Biochemist: The target is a bacterial transcriptional activator domain-containing protein from Corallococcus: MSASSFRSAFRLAVFCLSSGAVLGACSKAPEQPEFDHGLKKPLVRKLREELAETPCDKAKAQQLAQLLLDTGDMKGLTRVTDTFGEKCGPNIVLLQLAYTANARAGEKELALKAATALVAAQPDNASYHVWRGLSLEALGRTEETAAELQKAFDLHPGQRPILNSLVKTYDALGKPCEALAAYQRFVENAKPSEAKSAEVQEQLQERAAKTSCPAPEAAAPDASVTPEAAAKP

The starting minibinder is: MDLEEFIDFLLANADKISEEERKKWLNKGYNFYGSLTFKKLVEKKVKEKNPELYKDYLEVLESDDDESFSFESFFEAAQKLQRRLS

Here is the predicted structure of the unmutated complex.
């Protein structure tokens, strides 16, 4: 669903209503993309002119971004987001819109760019790390995918979709101990029904049986001198 | 909306929405922002200011409810809630 329901159910072909102001008819048809397109281009131009006079007007920038999305102009949408960020600082709503639209459109580099800006603005948000990881995955950057998904998992270790994506990525990297550790941590942090899920318990058991993993690195007592002198062999 | 703004919004409007809706929004925030980040702020800001909302949060933690969470719809839903309650 879009925006204020850009398509919403009701295109209403209805009736009555605000659309009654048009022909006195209410009408009900669902959104008419072709008609919406034609009516939105003059409004896009007007909003661009108004925004040029007040560059940091959040409401106008968000309205313009939504209209550009509705007309399929991903480059224009990205330009609105980038220009606003440069002049006014990042705007989370614009960046979320840019990410979602570009990811759905298959614009992988633009989706990654928006997700990266979101992570920079809110580094403790698990969903933005997921979005960045998914964008990296779409680009085939698998090591970076694992790093981002691990961040998301560290922020939300009981979330099954994050676990599934992280484990898939570790398996693709040939890192079975990391995948096992993720399952172990998930069971410790998930809601009871997810932790007790037959699928999760079977995966944990199977992976534990097939994987011989060293204990986490023991922290040596570091009573030695400075870290640089303590060195390494 | 960052997490602190989200929690402050819920605290300011908890009495205007039903218990069922409060639990839905708490669950959405828990999943969107991240359980550990969300827990820290709820315990810091909600536990004393609104014990009833805190109880709703604890019930969300024990519920088998949901997780068919759609990341992409959260911000639209949050904007709609803000408009409805402003």
């Amino acid at each position: 669903m879009s925006a204020s329901s850009f398509r919403s159910a009701f295109r209403l072909a209805v009736f009555c209503l605000s659309s009654g102001a048009v022909l006195g008819a209410c009408s009900k048809a669902p959104e008419q993309p072709e008609f919406d397109h034609g009516l939105k281009k003059p409004l896009v131009r007007k909003l661009r002119e108004e925004l040029a006079e007040t560059p940091c007007d959040k409401a106008k920038a968000q309205q313009l971004a939504q209209l550009l999305l509705d007309t399929g102009d991903m480059k224009g949408l990205t330009r609105v987001t980038d220009t606003f960020g440069e002049k006014c600082g990042p705007n989370i709503v614009l960046l979320q819109l840019a990410y979602t639209a570009n990811a759905r459109a298959g614009e992988k580099e633009l989706a990654l760019k928006a997700a990266t800006a979101l992570v920079a603005a809110q580094p403790d948000n698990a969903s933005y790390h997921v979005w960045r990881g998914l964008s990296l995955e779409a680009l085939g950057r698998t090591e970076e995918t694992a790093a981002e998904l691990q961040k998301a998992f560290d922020l939300h270790p009981g979330q099954r979709p994050i676990l599934n994506s992280l484990v898939k990525t570790y398996d693709a990297l040939g890192k079975p101990c990391e995948a096992l550790a993720a399952y172990q941590r998930f069971v410790e942090n998930a809601k009871p029904s997810e932790a007790k899920s037959a699928e999760v318990q079977e995966q944990l058991q199977e992976r534990a049986a097939k994987t011989s993993c060293p204990a986490p690195e023991a922290a040596a007592p570091d009573a030695s001198v400075t870290p640089e002198a303590a060195a390494k062999p | 909306m960052d997490l602190e703004e989200f929690i402050d919004f819920l605290l300011a409007n908890a009495d205007k929405i039903s218990e069922e809706e409060r639990k839905k929004w708490l669950n959405k925030g828990y999943n969107f922002y991240g359980s550990l980040t969300f827990k820290k702020l709820v315990e810091k800001k909600v536990k004393e200011k609104n014990p009833e909302l805190y109880k709703d949060y604890l019930e969300v933690l024990e519920s088998d409810d949901d997780e068919s969470f759609s990341f992409e719809s959260f911000f639209e839903a949050a904007q709609k809630l803000q408009r409805r309650l402003s």

Structural biologist: All structures and binding effects here are computed predictions, not experimental measurements.

Biochemist: What does the binder substitution Ser35→Ile do?

Structural biologist: Predicted binding is far weaker. In binder helix 3, Ser35 hydrogen-bonds to and rests against target His156, while its backbone pairs with that of target Leu155. Isoleucine removes the hydroxyl and adds branched bulk, which may explain why no reliable binding arrangement emerges.

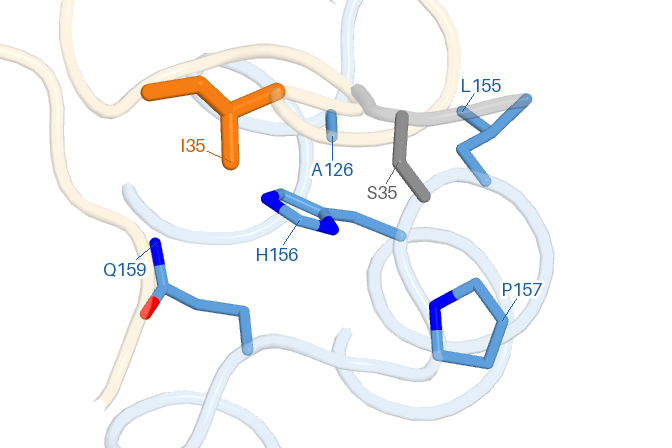
Ser35→Ile overlaid on the parent's pose, with the old side chain gray, the new one orange, and target Leu155, His156 and Pro157 blue. Each close-up shows one of several predicted models, with close polar atoms joined by dashes; the text counts only contacts that most of the models share.

Biochemist: And Tyr33→Ala?

Structural biologist: Computed binding drops sharply, and the binder's placement becomes uncertain. Tyr33, in binder helix 2, makes a backbone hydrogen bond with target Ala126. Alanine could do that too, so this contact doesn't explain the loss.

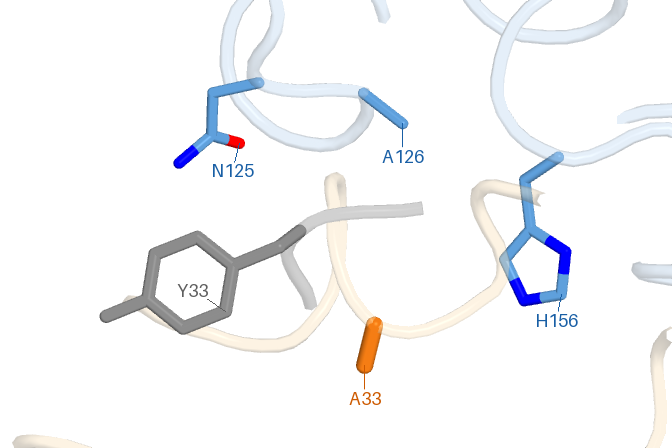
Tyr33→Ala overlaid on the parent's pose, near target Asn125, Ala126 and His156.

Biochemist: What about Ser35→Pro + Ala78→Leu?

Structural biologist: The pair is predicted to weaken binding greatly, leaving no dependable pose. Proline lacks both serine's hydroxyl and its backbone NH, a plausible mismatch for target Leu155 and His156. Ala78, in binder helix 5, has no consistent target contact, but its replacement could contribute.

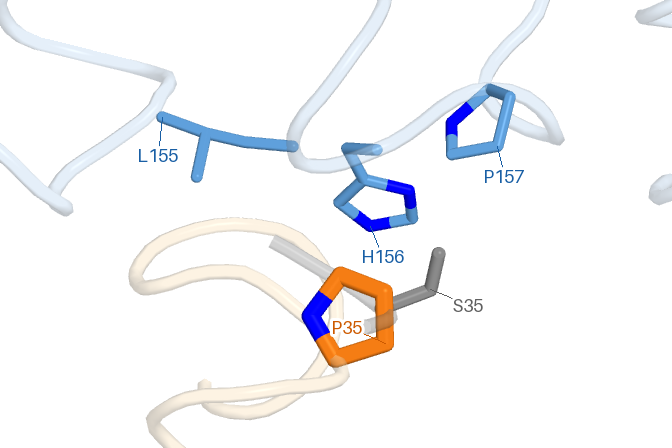
Ser35→Pro beside target Leu155, His156 and Pro157.

Biochemist: How does Ser35→Tyr + Ser63→Phe fare?

Structural biologist: It is predicted to bind much more weakly, with no clear docking position. Tyrosine may be too large for serine's place against target His156. Binder loop residue Ser63 only grazes target Lys191, though the two effects can't be separated.

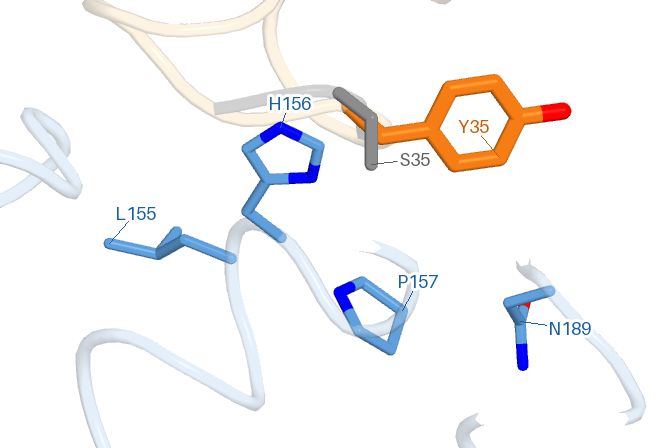
Ser35→Tyr overlaid on the parent's pose, near target Leu155, His156 and Asn189.

Biochemist: What happens with Phe32→Leu?

Structural biologist: Predicted binding is greatly reduced, and the complex is poorly defined. Phe32, in binder helix 2, lies against target Ser127 and Tyr128 and hydrogen-bonds to that serine through its backbone. Leucine is also hydrophobic, so the ring's flat shape may be what matters.

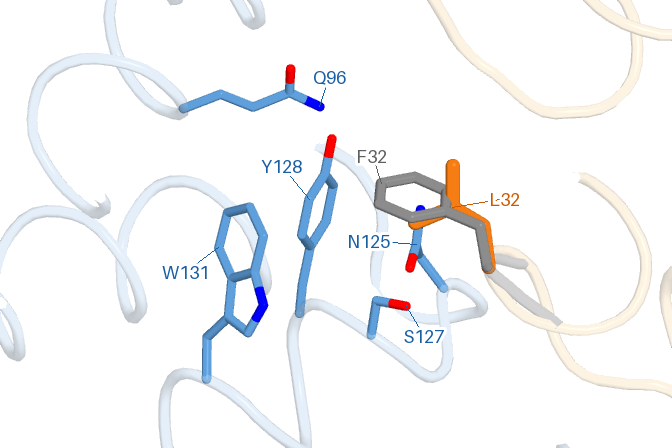
Phe32→Leu overlaid on the parent's pose, near target Ser127, Tyr128 and Trp131.

Biochemist: And Phe32→His + Asp64→Ser?

Structural biologist: Computed binding goes down steeply, without a trustworthy pose. Histidine offers target Tyr128 a smaller, more polar ring, while the binder loop loses the aspartate that hydrogen-bonds to target Ser193. Either substitution, or both, could be responsible.

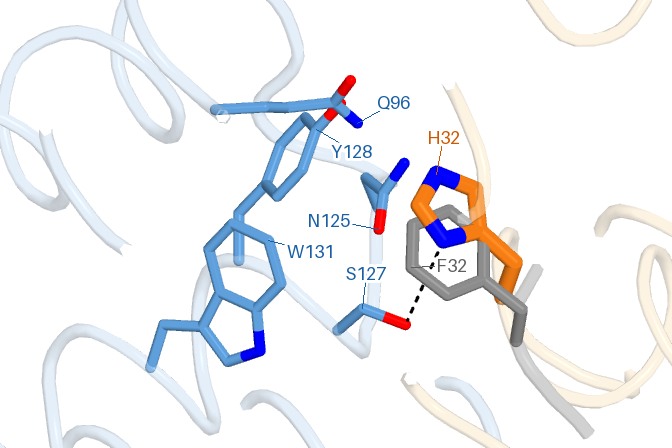
Phe32→His near target Asn125, Ser127 and Tyr128.

Biochemist: What comes of Phe32→Tyr + Leu36→Ala?

Structural biologist: Predicted binding is again far weaker, and the binder has no settled placement. The added hydroxyl may crowd target Ser127 and Tyr128. Alanine, meanwhile, shortens a binder helix 3 residue whose backbone bonds to target Leu155, so the cause is ambiguous.

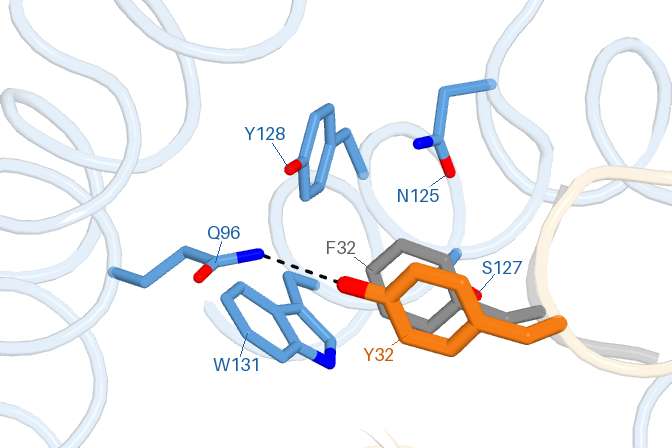
Phe32→Tyr near target Ser127, Tyr128 and Trp131.

Biochemist: How about Leu36→Ile + Phe75→Leu?

Structural biologist: This variant is predicted to bind more tightly and replaces the starting design as the parent. Ile36 keeps the backbone bond and adds packing against target Leu155 and Pro157. In binder helix 5, Leu75 reaches target Ile92 as well as Gln96. As the pose shifts, binder Ser35 gains a backbone hydrogen bond to target His156, and binder Thr37 loses its bond to target Asp124. Extra nonpolar packing at either site may help.

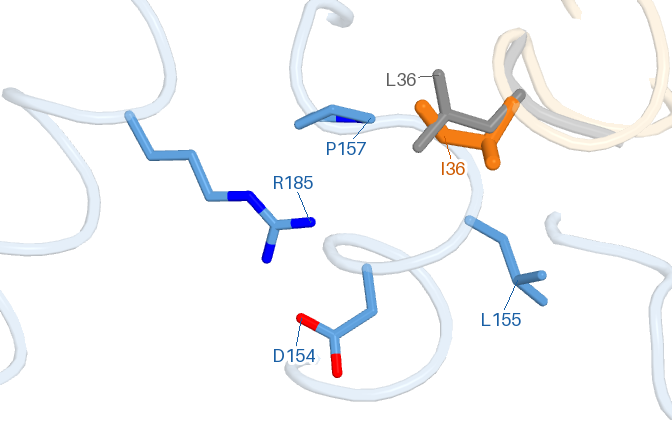
Leu36→Ile beside target Asp154, Leu155 and Pro157.

Biochemist: What does Glu76→Ile do?

Structural biologist: Predicted binding is essentially unchanged, so the parent stays. Neither side chain at this helix 5 position steadily touches the target. Elsewhere, binder Phe69 gains packing against target Val130 and Gln159, while binder Ser35 loses its new backbone bond.

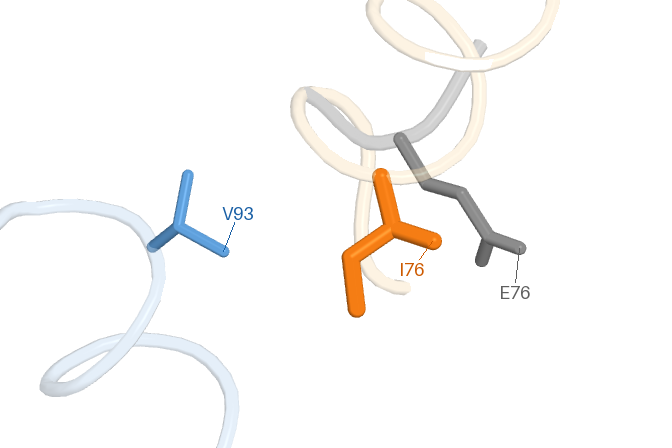
Glu76→Ile with target Val93.

Biochemist: And Glu76→Ser?

Structural biologist: Computed binding stays about level, and Glu76 is retained. Serine makes no lasting contact either, although binder Asp2 now meets target Gln122. Position 76 seems tolerant of varied chemistry.

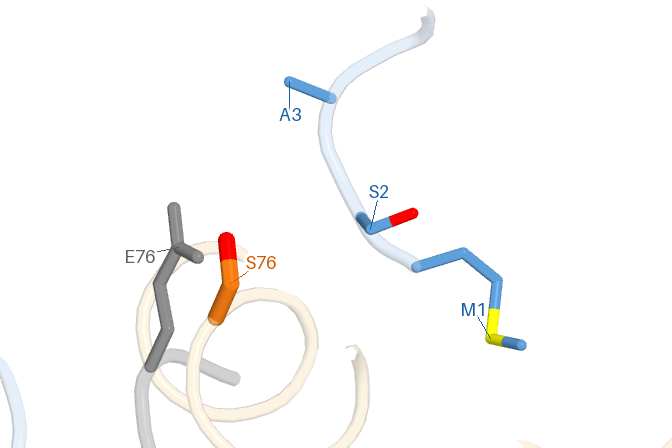
Glu76→Ser with target Met1, Ser2 and Ala3.

Biochemist: What about Phe32→Met?

Structural biologist: It is predicted to weaken binding severely, and no convincing pose remains. The parent's ring lies against target Asn125, Ser127 and Tyr128. Flexible methionine, like leucine, probably cannot reproduce that flat surface.

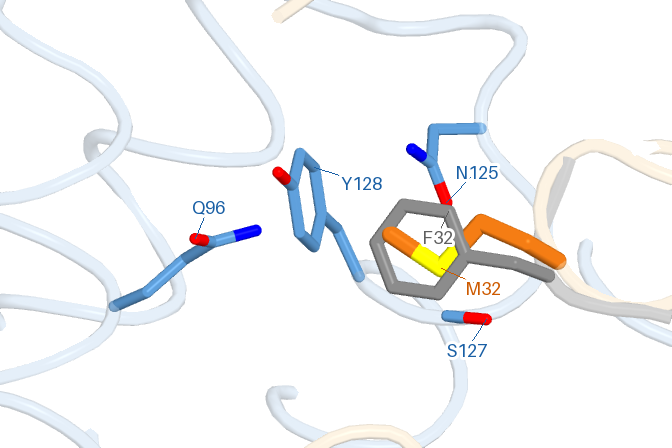
Phe32→Met near target Asn125, Ser127 and Tyr128.

Biochemist: How does Leu75→Asn fare?

Structural biologist: Predicted binding is improved, making this the parent. Asn75 gives up contact with target Ile92 but stays against target Gln96. The binder repositions, bringing its Tyr30 against target Lys191 and restoring the bond from its Thr37 to the backbone of target Asp124. A small amide may suit the neighboring glutamine, or the benefit may come from the shift.

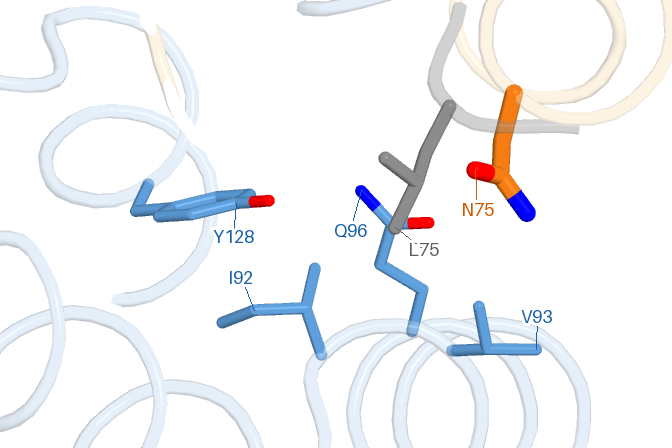
Leu75→Asn among target Ile92, Val93, Gln96 and Tyr128.

Biochemist: And the step Tyr33→Trp + Ile36→Met?

Structural biologist: Predicted binding is about the same, so neither is kept. Trp33 retains the backbone bond, hydrogen-bonds to target Gln122 and leans on target Asn125. Met36 preserves isoleucine's contacts. In the shifted pose, binder Ser35 loses its packing against target His156, possibly offsetting the gains.

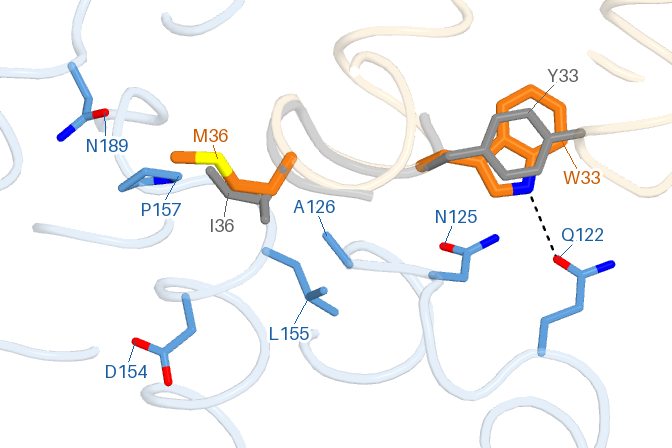
Tyr33→Trp + Ile36→Met with target Gln122, Asn125, Leu155 and Pro157.

Biochemist: What happens with Phe32→His + Ile36→Leu?

Structural biologist: Computed binding hardly moves, and the parent stands. His32 keeps the ring packing and adds hydrogen bonds to target Asn125, Ser127 and Tyr128. Leu36 loses packing against target Leu155. The pose adjusts, gaining bonds to target Gln96, Gln122 and Tyr128 but losing others to target Asp124 and Lys191. Histidine can therefore serve here, so its earlier result may reflect Asp64→Ser or the different parent.

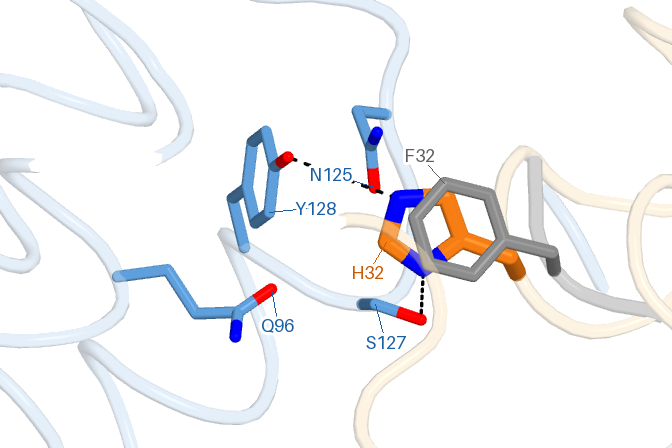
Phe32→His with target Gln96, Asn125, Ser127 and Tyr128.

Biochemist: How about Tyr33→Val + Thr37→Trp?

Structural biologist: Predicted binding is far weaker, with the binder's position unresolved. Thr37, in binder helix 3, nestles against target Asp124 and bonds to its backbone, where tryptophan may not fit. Valine also removes the aromatic ring at 33, which the alanine and tryptophan variants suggest is useful. This step isolates neither effect.

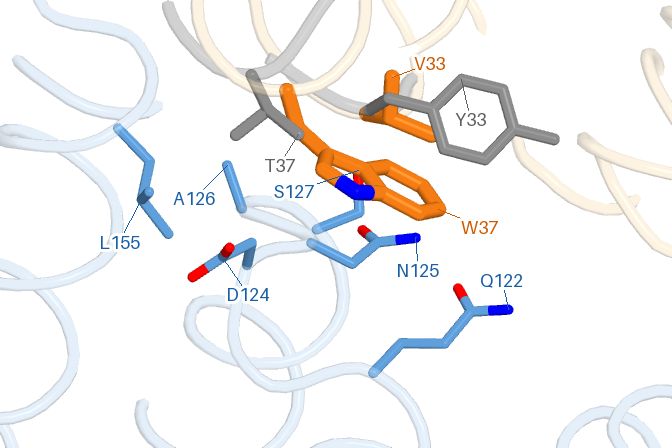
Tyr33→Val + Thr37→Trp near target Asp124, Asn125 and Ala126.

Biochemist: What does Asn27→Glu + Leu61→Glu do?

Structural biologist: Computed binding goes down, so both are dropped. Asn27, in binder helix 2, hydrogen-bonds to target Lys191. Glutamates might attract that lysine, but Glu27 makes no stable contact, and Glu61 in helix 4 only brushes it, as leucine does. The shifted binder also loses its Tyr30 packing and Asp65 salt bridge with that lysine, plus its Ser35 backbone bond to target His156.

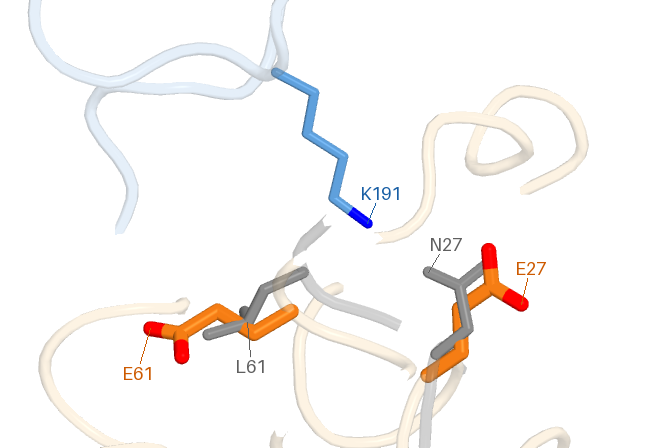
Asn27→Glu + Leu61→Glu around target Lys191.

Biochemist: And Gln79→Lys?

Structural biologist: Predicted binding is effectively unchanged, and the parent remains. The pose moves, but both side chains at this helix 5 position merely skim target Val93, apparently leaving the charge little to do.

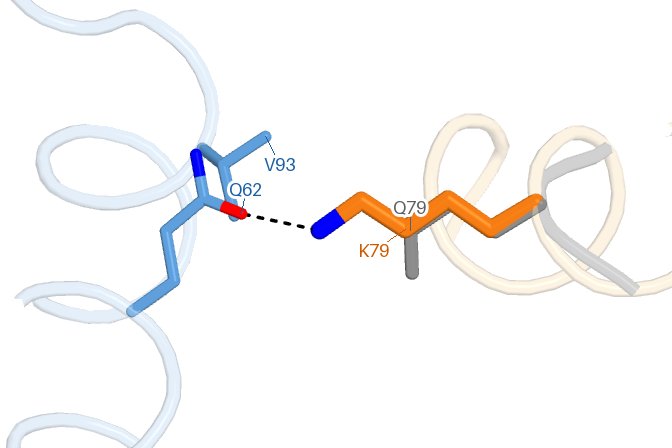
Gln79→Lys with target Gln62 and Val93.

Biochemist: What about Ile36→Glu + Phe71→Leu?

Structural biologist: The pair is predicted to strengthen binding, and both are kept. Glu36 preserves the backbone bond and the packing against target Leu155 and Pro157, presumably using its methylene groups for the latter. Leu71, in helix 5, touches target Ser127 and Trp131 as lightly as the parent's phenylalanine. With the pose shift, binder Asn75 gains a hydrogen bond to target Tyr128, while binder Tyr30 leaves target Lys191. That bond may help, but neither substitution can be credited alone.

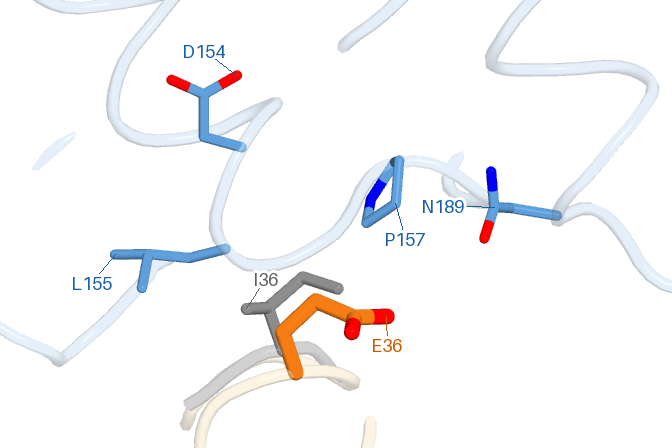
Ile36→Glu beside target Asp154, Leu155, Pro157 and Asn189.

Biochemist: Which design comes out best overall?

Structural biologist: The one carrying Leu36→Glu + Phe71→Leu + Phe75→Asn, predicted to bind far more tightly than the start: MDLEEFIDFLLANADKISEEERKKWLNKGYNFYGSETFKKLVEKKVKEKNPELYKDYLEVLESDDDESFSLESFNEAAQKLQRRLS

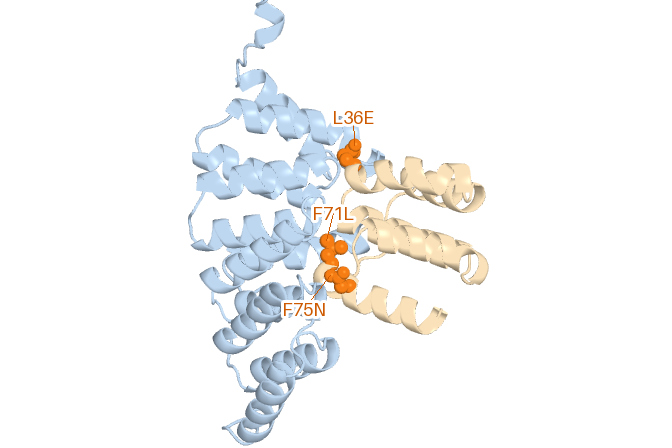
The final complex, with the target pale blue, the binder pale orange and side chains differing from the start as orange spheres.

Biochemist: So what does this target want from a binder?

Structural biologist: The predictions favor a central binder segment, positions 32 to 37, hydrogen-bonded to the target backbone at Asp124, Ala126, Ser127 and Leu155. Within it, they favor phenylalanine at 32, with histidine tolerated in one setting, a large aromatic at 33, and small, polar serine at 35 against target His156. Position 36 accepts several side chains able to reach target Pro157, and threonine seems worth keeping at 37.

On the flanks, they favor asparagine at binder position 75, bonding to target Gln96 and Tyr128, and keeping binder Asp64 and Asp65 facing target Ser193 and Lys191. The substitutions at binder positions 76 and 79 make little difference. The predictions argue against leucine or methionine at 32, alanine at 33 and isoleucine at 35. Evidence from paired substitutions also discourages tyrosine at 32, proline or tyrosine at 35, valine at 33 with tryptophan at 37, and glutamates at both 27 and 61.